A phenylalanine on one of the target's helices offered its aromatic ring at one end of the binding site, with aliphatic residues beside it and a stretch of aspartates and arginines beyond. The target was an anti-sigma factor from Actinomycetota, and its partner was a 70-residue minibinder. Every structure and outcome here was computed, and none was measured in a laboratory.

Target sequence: MSIALHLPAKPEYAALARTLAATIAARCELSYDRVEDARLAIDEAFNQVVLNAPADAEIVCTFLEEVGALEFMVQSRTLLESGLPTNTFSWTVLSALADELRATNVDGILTVVARVQEQHNEAA

Starting binder: SEEEAREIDAGADKLRSIVANDPEIKEDDKRLIYALLRRVKRSKDVEEKREVLELALEVFEKVMAAIAAQ

The predicted pose of the binder on its target:
Amino acid sequence: MSIALHLPAKPEYAALARTLAATIAARCELSYDRVEDARLAIDEAFNQVVLNAPADAEIVCTFLEEVGALEFMVQSRTLLESGLPTNTFSWTVLSALADELRATNVDGILTVVARVQEQHNEAA
Amino acid sequence: SEEEAREIDAGADKLRSIVANDPEIKEDDKRLIYALLRRVKRSKDVEEKREVLELALEVFEKVMAAIAAQ
């Protein structure tokens, strides 16, 4: 089951993405700390997608909930000519927050996908 | 090595204390730094611990620079 949130590509809408991510992560039975990690991860992903989007773009945030994990996708038209660089400060922050992370740029559509899953020491 | 992992964890604890006691750091910035420091503590690989601690220090330095530039 997935939930999709459609927003203008503007920084002020990051808060809606953060709030929904936290709510869904809690439903995935993630610990308080992992819920916070998910919220911070989508905030960073959203900001990176917005930064590279044309002003009239729409961002789509898609959430796939699983028991013990949340996967989210942040997607928009992009001004980037290639994929999101993976040797950047932002990518490094995202990689530290998420358990899986990837980005693609296909036909001018940037997609960032991240997965946050429960850790054994947090679940116990 | 296990000794190195303990030193990295101690560094993370020290940074967490510094951040927690600084009233000028915004709450959202504290939360990001705390999340990175949690990752340091839960990492099983010493190289990963070191890399994430360095990242947390970079975030902290950027935050402190932004405060100074107000």

The binder's third helix laid Leu55, Val59 and Lys62 against the target's Phe89, with Leu55 also reaching Thr92 and Val93. From its second helix, Arg38 formed salt bridges with target Asp33 and Asp37, and Arg42 paired with Asp37. Each variant was made from the current lead, the best design so far, and compared with it.

The pair K26A and K62R raised predicted affinity and became the current lead. Binder Arg62 rested on target Phe89 as the lysine had, while loop position 26 made no steady contact. A flat guanidinium group may suit an aromatic ring better, but neither mutation was tried alone.

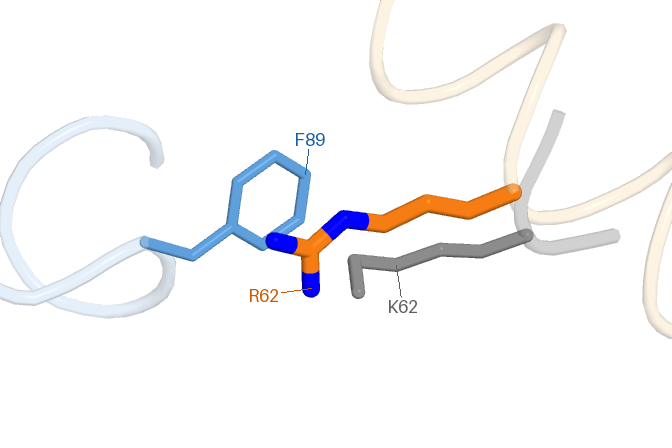
K62R beside target Phe89, with the old side chain gray, the new one orange and the target blue. Each close-up shows one of several predicted models, with close polar atoms joined by dashes; some don't hold up in repeat predictions, and the text doesn't count them.

For P23E with L55R, binding was expected to fall sharply. No reliable pose emerged. Binder Pro23 had made no steady contact, so the likelier cause was a charge placed where Leu55 had covered target Phe89, Thr92 and Val93.

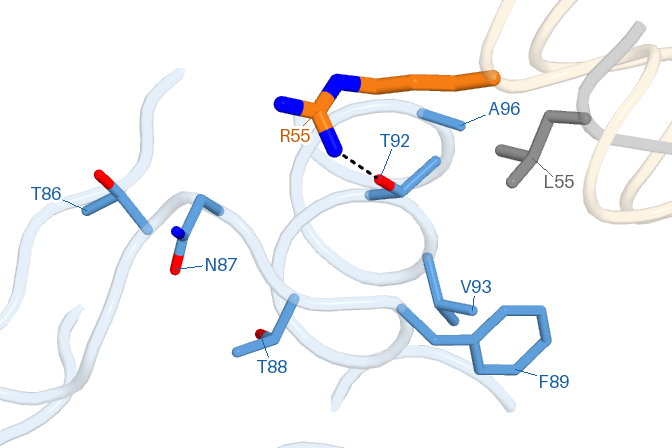
L55R among target Phe89, Thr92, Val93 and Ala96.

Following D9N, E27D, L36I and L37H, the binder was predicted to bind about as tightly as the current lead, which stayed in place. Binder Ile36 grazed target Ala96 as leucine had, and the other mutated positions made no lasting contact. Elsewhere, binder Asp28 engaged target Arg39 and Leu40, and binder Leu32 met target Leu97, perhaps offsetting the lost bridge from binder Arg42 to target Asp37.

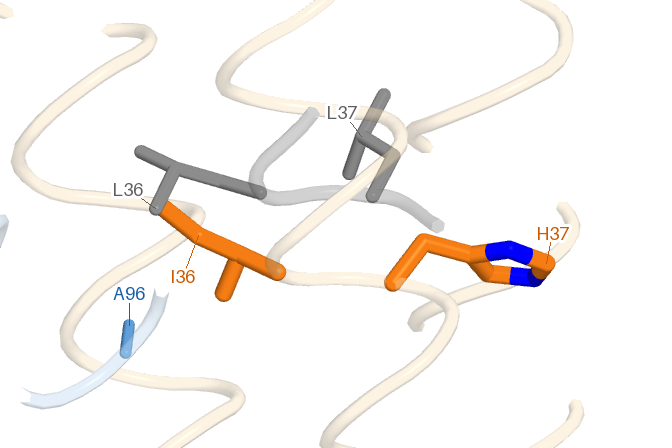
L36I and L37H, shown with target Ala96.

Compared with the current lead, L32Y, R42L, K44T and V59A were predicted to reduce affinity greatly. The binder could not be placed with confidence. Its Arg42 had paired with target Asp37, its Val59 had covered Phe89, and its Leu32 had skimmed a nonpolar patch where tyrosine might not fit, so several causes were plausible.

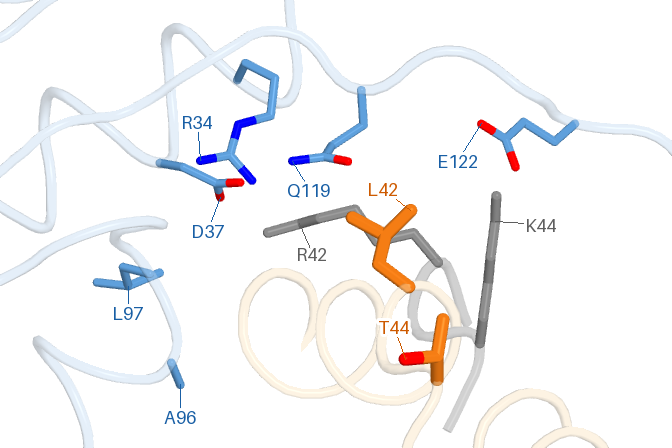
R42L and K44T with target Arg34, Asp37, Gln119 and Glu122.

As far as predicted binding went, the combination of R42W, E58A, V59S and R62M was severely detrimental. It gave no dependable pose. Binder Glu58, Val59 and Arg62 had all lain against target Phe89, and replacing them along with Arg42 probably weakened the hold of both helices at once.

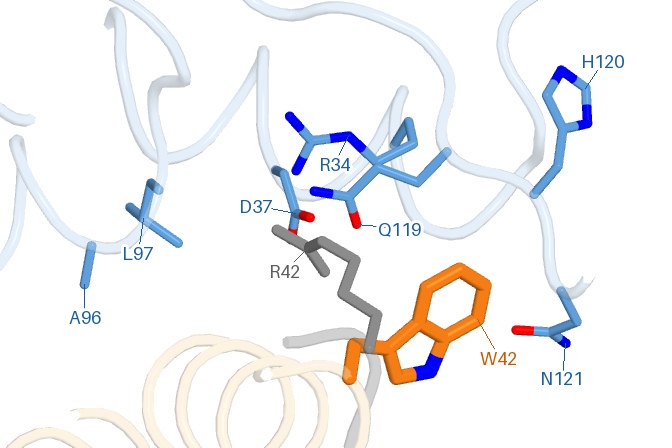
R42W near target Arg34, Asp37 and Gln119.

Next came K44Y with L55I, and computed affinity worsened. Binder Ile55 kept target Thr92 but lost Phe89 and Val93, suggesting that a side chain branched nearer the backbone fitted less well. The binder also lost a faint contact from position 44 to target Glu122, and a salt bridge that its Arg31 had made with target Glu36.

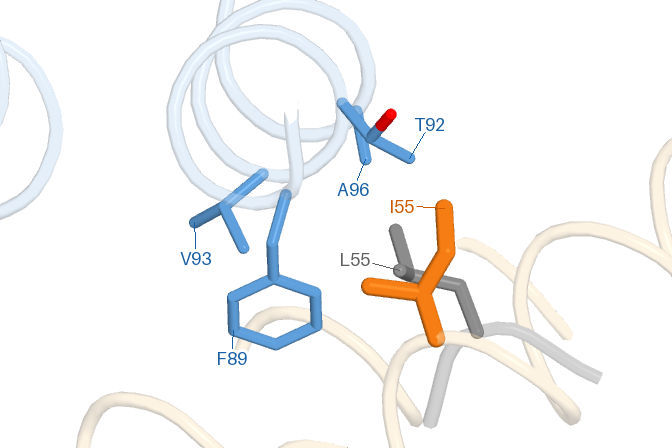
L55I with target Phe89, Thr92, Val93 and Ala96.

The variant carrying E51Q and V63A registered a gain in predicted affinity and became the current lead. Neither binder position touched the target steadily before or after, so the contacts did not explain the gain.

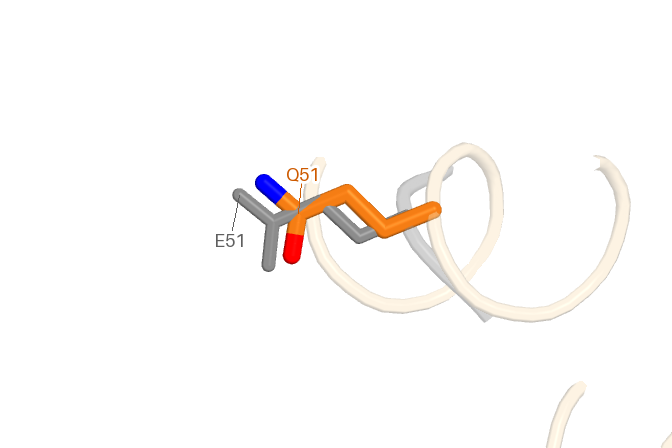
E51Q, with no target residue close enough to be drawn.

For L36N with R42N, binding was expected to drop steeply. The pose became uncertain. In the current lead, binder Leu36 only brushed target Ala96, and binder Arg42 merely lay near the like-charged target Arg34. These contacts explained little, although two asparagines, which are poor helix formers, may have unsettled the second helix.

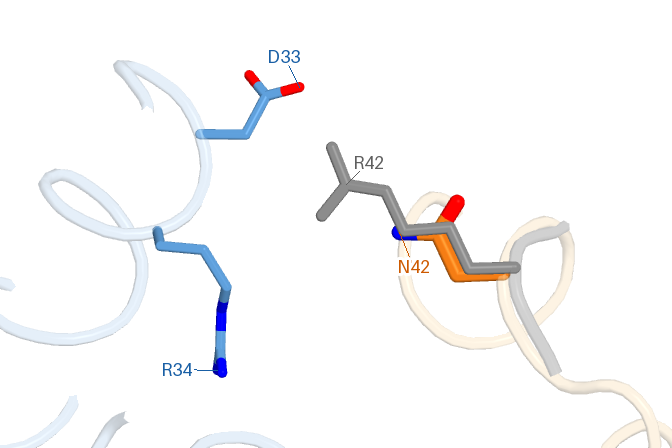
R42N laid onto the earlier pose, near target Asp33 and Arg34.

After R31A and R62E, the binder was predicted to hold the target less tightly. Its Ala31 could not keep the salt bridge to target Glu36, and its Glu62 left Phe89, consistent with a carboxylate being a poor partner for an aromatic face. New contacts from binder Arg39 and Val52 to target Ala96 apparently did not compensate.

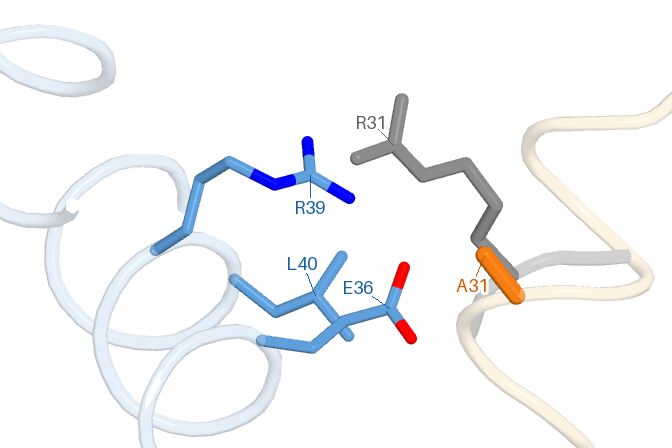
R31A beside target Glu36, Arg39 and Leu40.

Relative to the current lead, R31H with L55Y was predicted to cut affinity heavily. The pose shifted, and binder His31 gained hydrogen bonds to target Asp33 and Asp37. However, the binder's Tyr55 missed target Val93, its Arg62 left Phe89, and its Arg38 lost a hydrogen bond to the Asp33 backbone. The new contacts seemed to come at the expense of better ones.

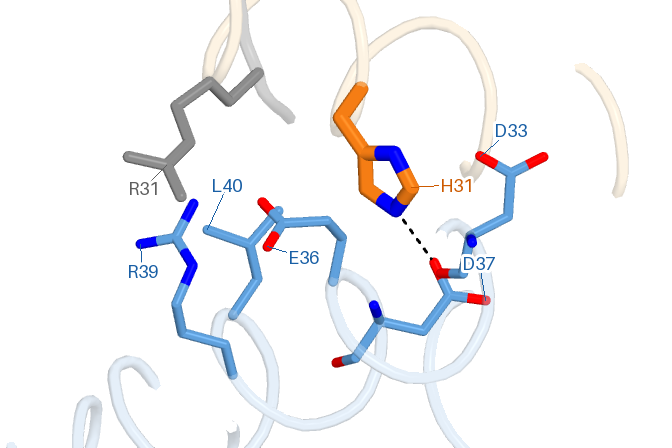
R31H among target Asp33, Glu36, Asp37 and Leu40.

In terms of modelled binding, A10E, R31Q, I33L and R62E together were very harmful. No trustworthy pose remained. The binder again gave up the arginines facing target Glu36 and Phe89, and the deeper loss might have reflected the glutamine or the mutations at positions 10 and 33, which had made no steady target contact.

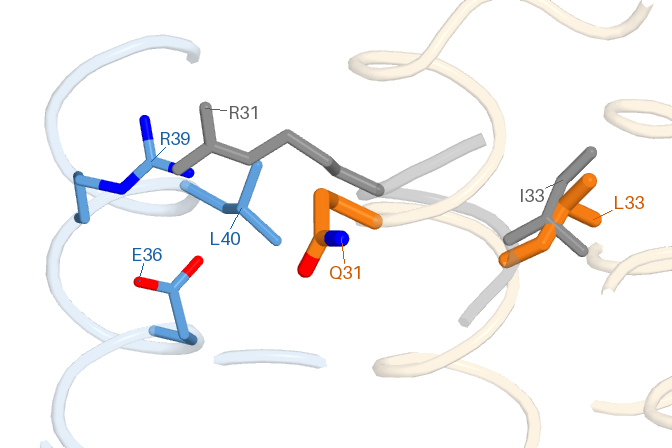
R31Q and I33L with target Glu36, Arg39 and Leu40.

A35Q and K44H followed, and predicted affinity worsened greatly. The binder found no clear placement. Its Ala35 had sat just within reach of target Asp37, Leu40 and Leu97, where glutamine may have lacked room, while its Lys44 had only grazed target Asn121.

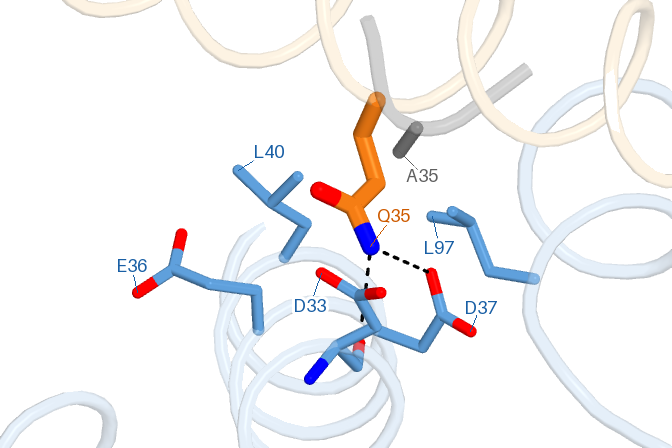
A35Q facing target Asp37, Leu40 and Leu97.

The pair A35L and R39T lowered predicted affinity. The binder adopted a different pose, with its Leu35 against target Leu5, and its Thr39 lacked the arginine's hydrogen bond to the backbone of target Ala96. Extra bulk at position 35 again seemed hard to accommodate in the original arrangement.

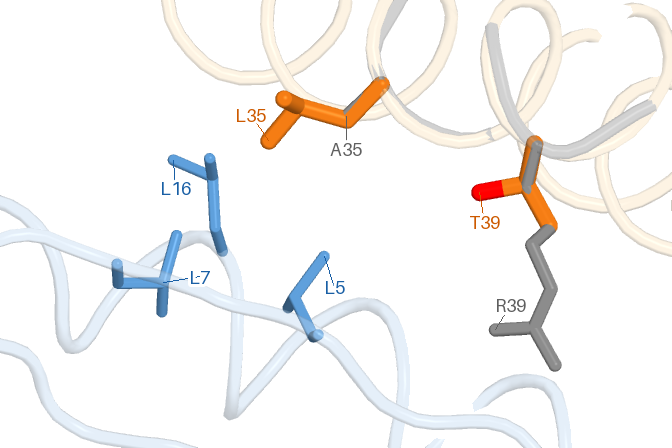
A35L and R39T with target Leu5, Leu7 and Leu16, the old binder laid onto the new pose.

For R39W, R42K, E58G and R62N, binding was expected to fall a long way. No pose was well defined. The mutations removed the binder arginine that bonded to target Ala96 and two side chains lying on target Phe89, and glycine may also have loosened the third helix.

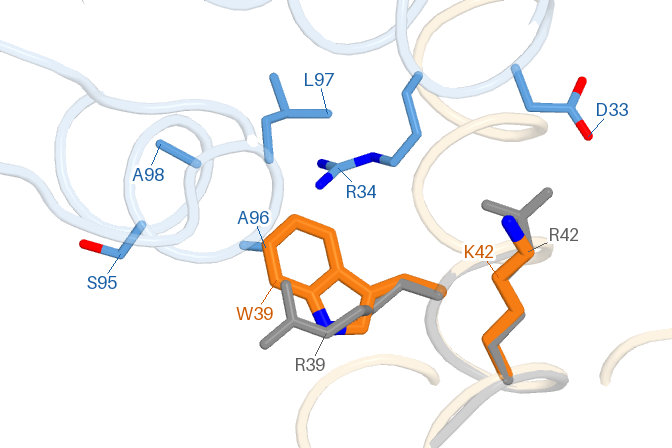
R39W and R42K laid onto the earlier pose, near target Arg34, Ala96 and Leu97.

Following R31N and L32G, the binder was predicted to bind far less tightly. Its position on the target became unclear. Glycine had no side chain to replace binder Leu32 against target Val93 and Leu97, and asparagine had no charge to pair with target Glu36, so either loss could have contributed.

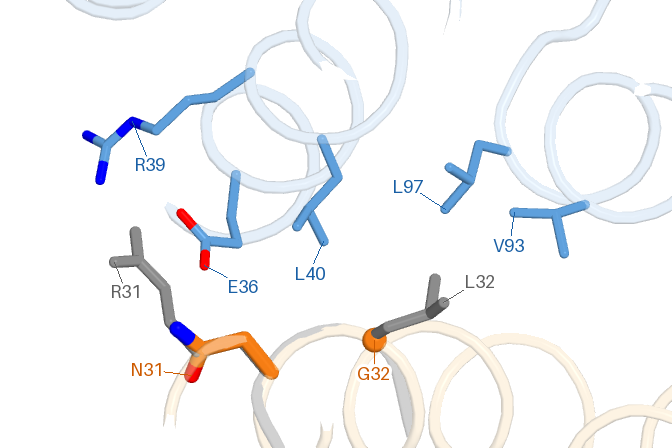
R31N and L32G laid onto the earlier pose, with target Glu36, Val93 and Leu97.

Against the current lead, R38N with L55R was predicted to reduce affinity drastically. There was no convincing pose. Binder Arg38 had bridged target Asp33 and Asp37, but its share of the loss was unknown, because arginine at the nonpolar position 55 had already accompanied a similar collapse.

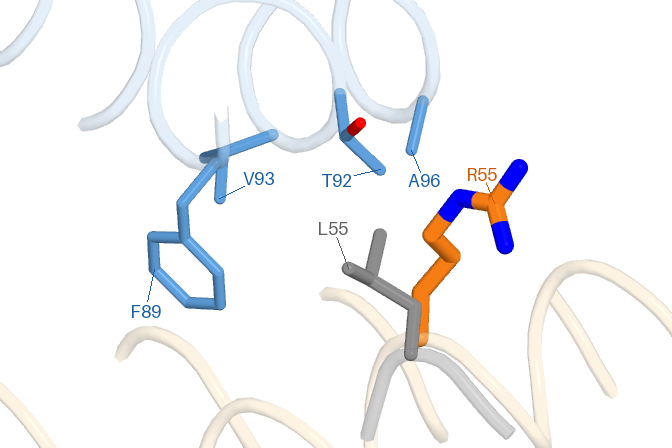
L55R facing target Phe89, Thr92, Val93 and Ala96.

As for predicted binding, E27D with E48D was beneficial, and this variant became the current lead. Both mutations shortened an acidic binder side chain while keeping its charge. Neither position held a steady target contact, which left the improvement unexplained.

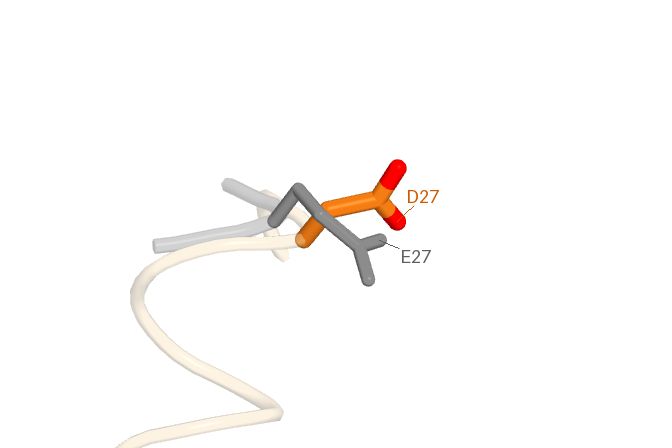
E27D, with no target residue near enough to show.

Then came K14E, L37H, V40I and F60Y. Computed affinity improved, and all four were carried forward. None engaged the target consistently before or after, so an effect on the binder's own packing or overall charge was possible but unproven.

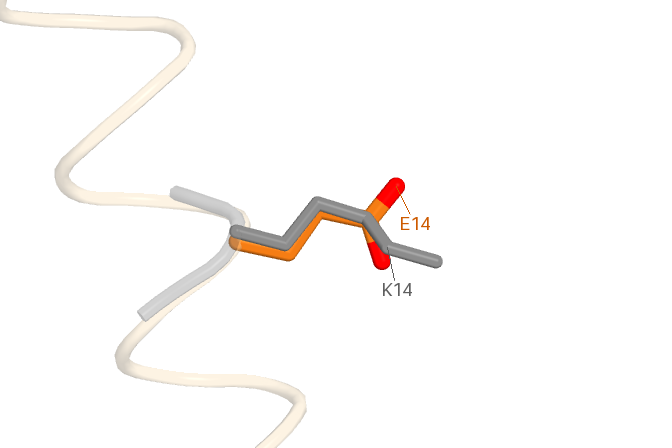
K14E, with no target residue within drawing distance.

The variant with R31W, L36D, R39L and R42Y registered a large drop in predicted affinity. It had no reliable pose. The binder's second helix lost arginines that had contacted target Arg39, Ala96, Asp37 and Gln119 and gained an aspartate, probably making it a poorer match for the target's acidic stretch.

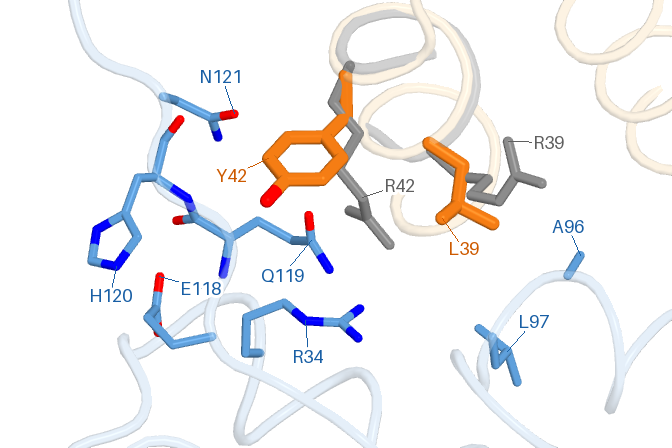
R42Y and R39L laid onto the earlier pose, near target Arg34, Ala96 and Gln119.

The best design overall carried K14E, K26A, E27D, L37H, V40I, E48D, E51Q, F60Y, K62R and V63A, and was predicted to bind far better than the starting binder.

Final sequence: SEEEAREIDAGADELRSIVANDPEIADDDKRLIYALHRRIKRSKDVEDKRQVLELALEVYERAMAAIAAQ

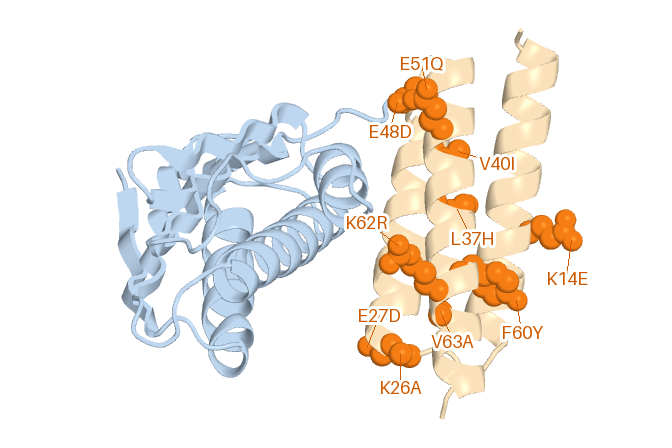
The final complex, with the target pale blue, the binder pale orange and side chains that differ from the start as orange spheres.

The predictions favored a binder that surrounded target Phe89 from its third helix, with leucine at 55, glutamate at 58, valine at 59 and arginine at 62. On the second helix they favored Leu32 against target Val93 and Leu97, a small residue at 35, and a row of arginines. Binder Arg38 paired with target Asp33 and Asp37, binder Arg42 reached Asp37 and Gln119, and binder Arg39 bonded to the target's Ala96 backbone. Binder Arg31 was also preferred, despite lying near the target's own Arg39.

The changes to avoid, by these predictions, were charge or altered shape at binder position 55, bulk at 35, an acid at 62 and loss of the second helix's interface arginines, although each was tried only alongside other mutations. Apart from the conservative K62R, the mutations in the improving variants all lay at positions without steady target contact, leaving the nonpolar cluster and the arginines in place.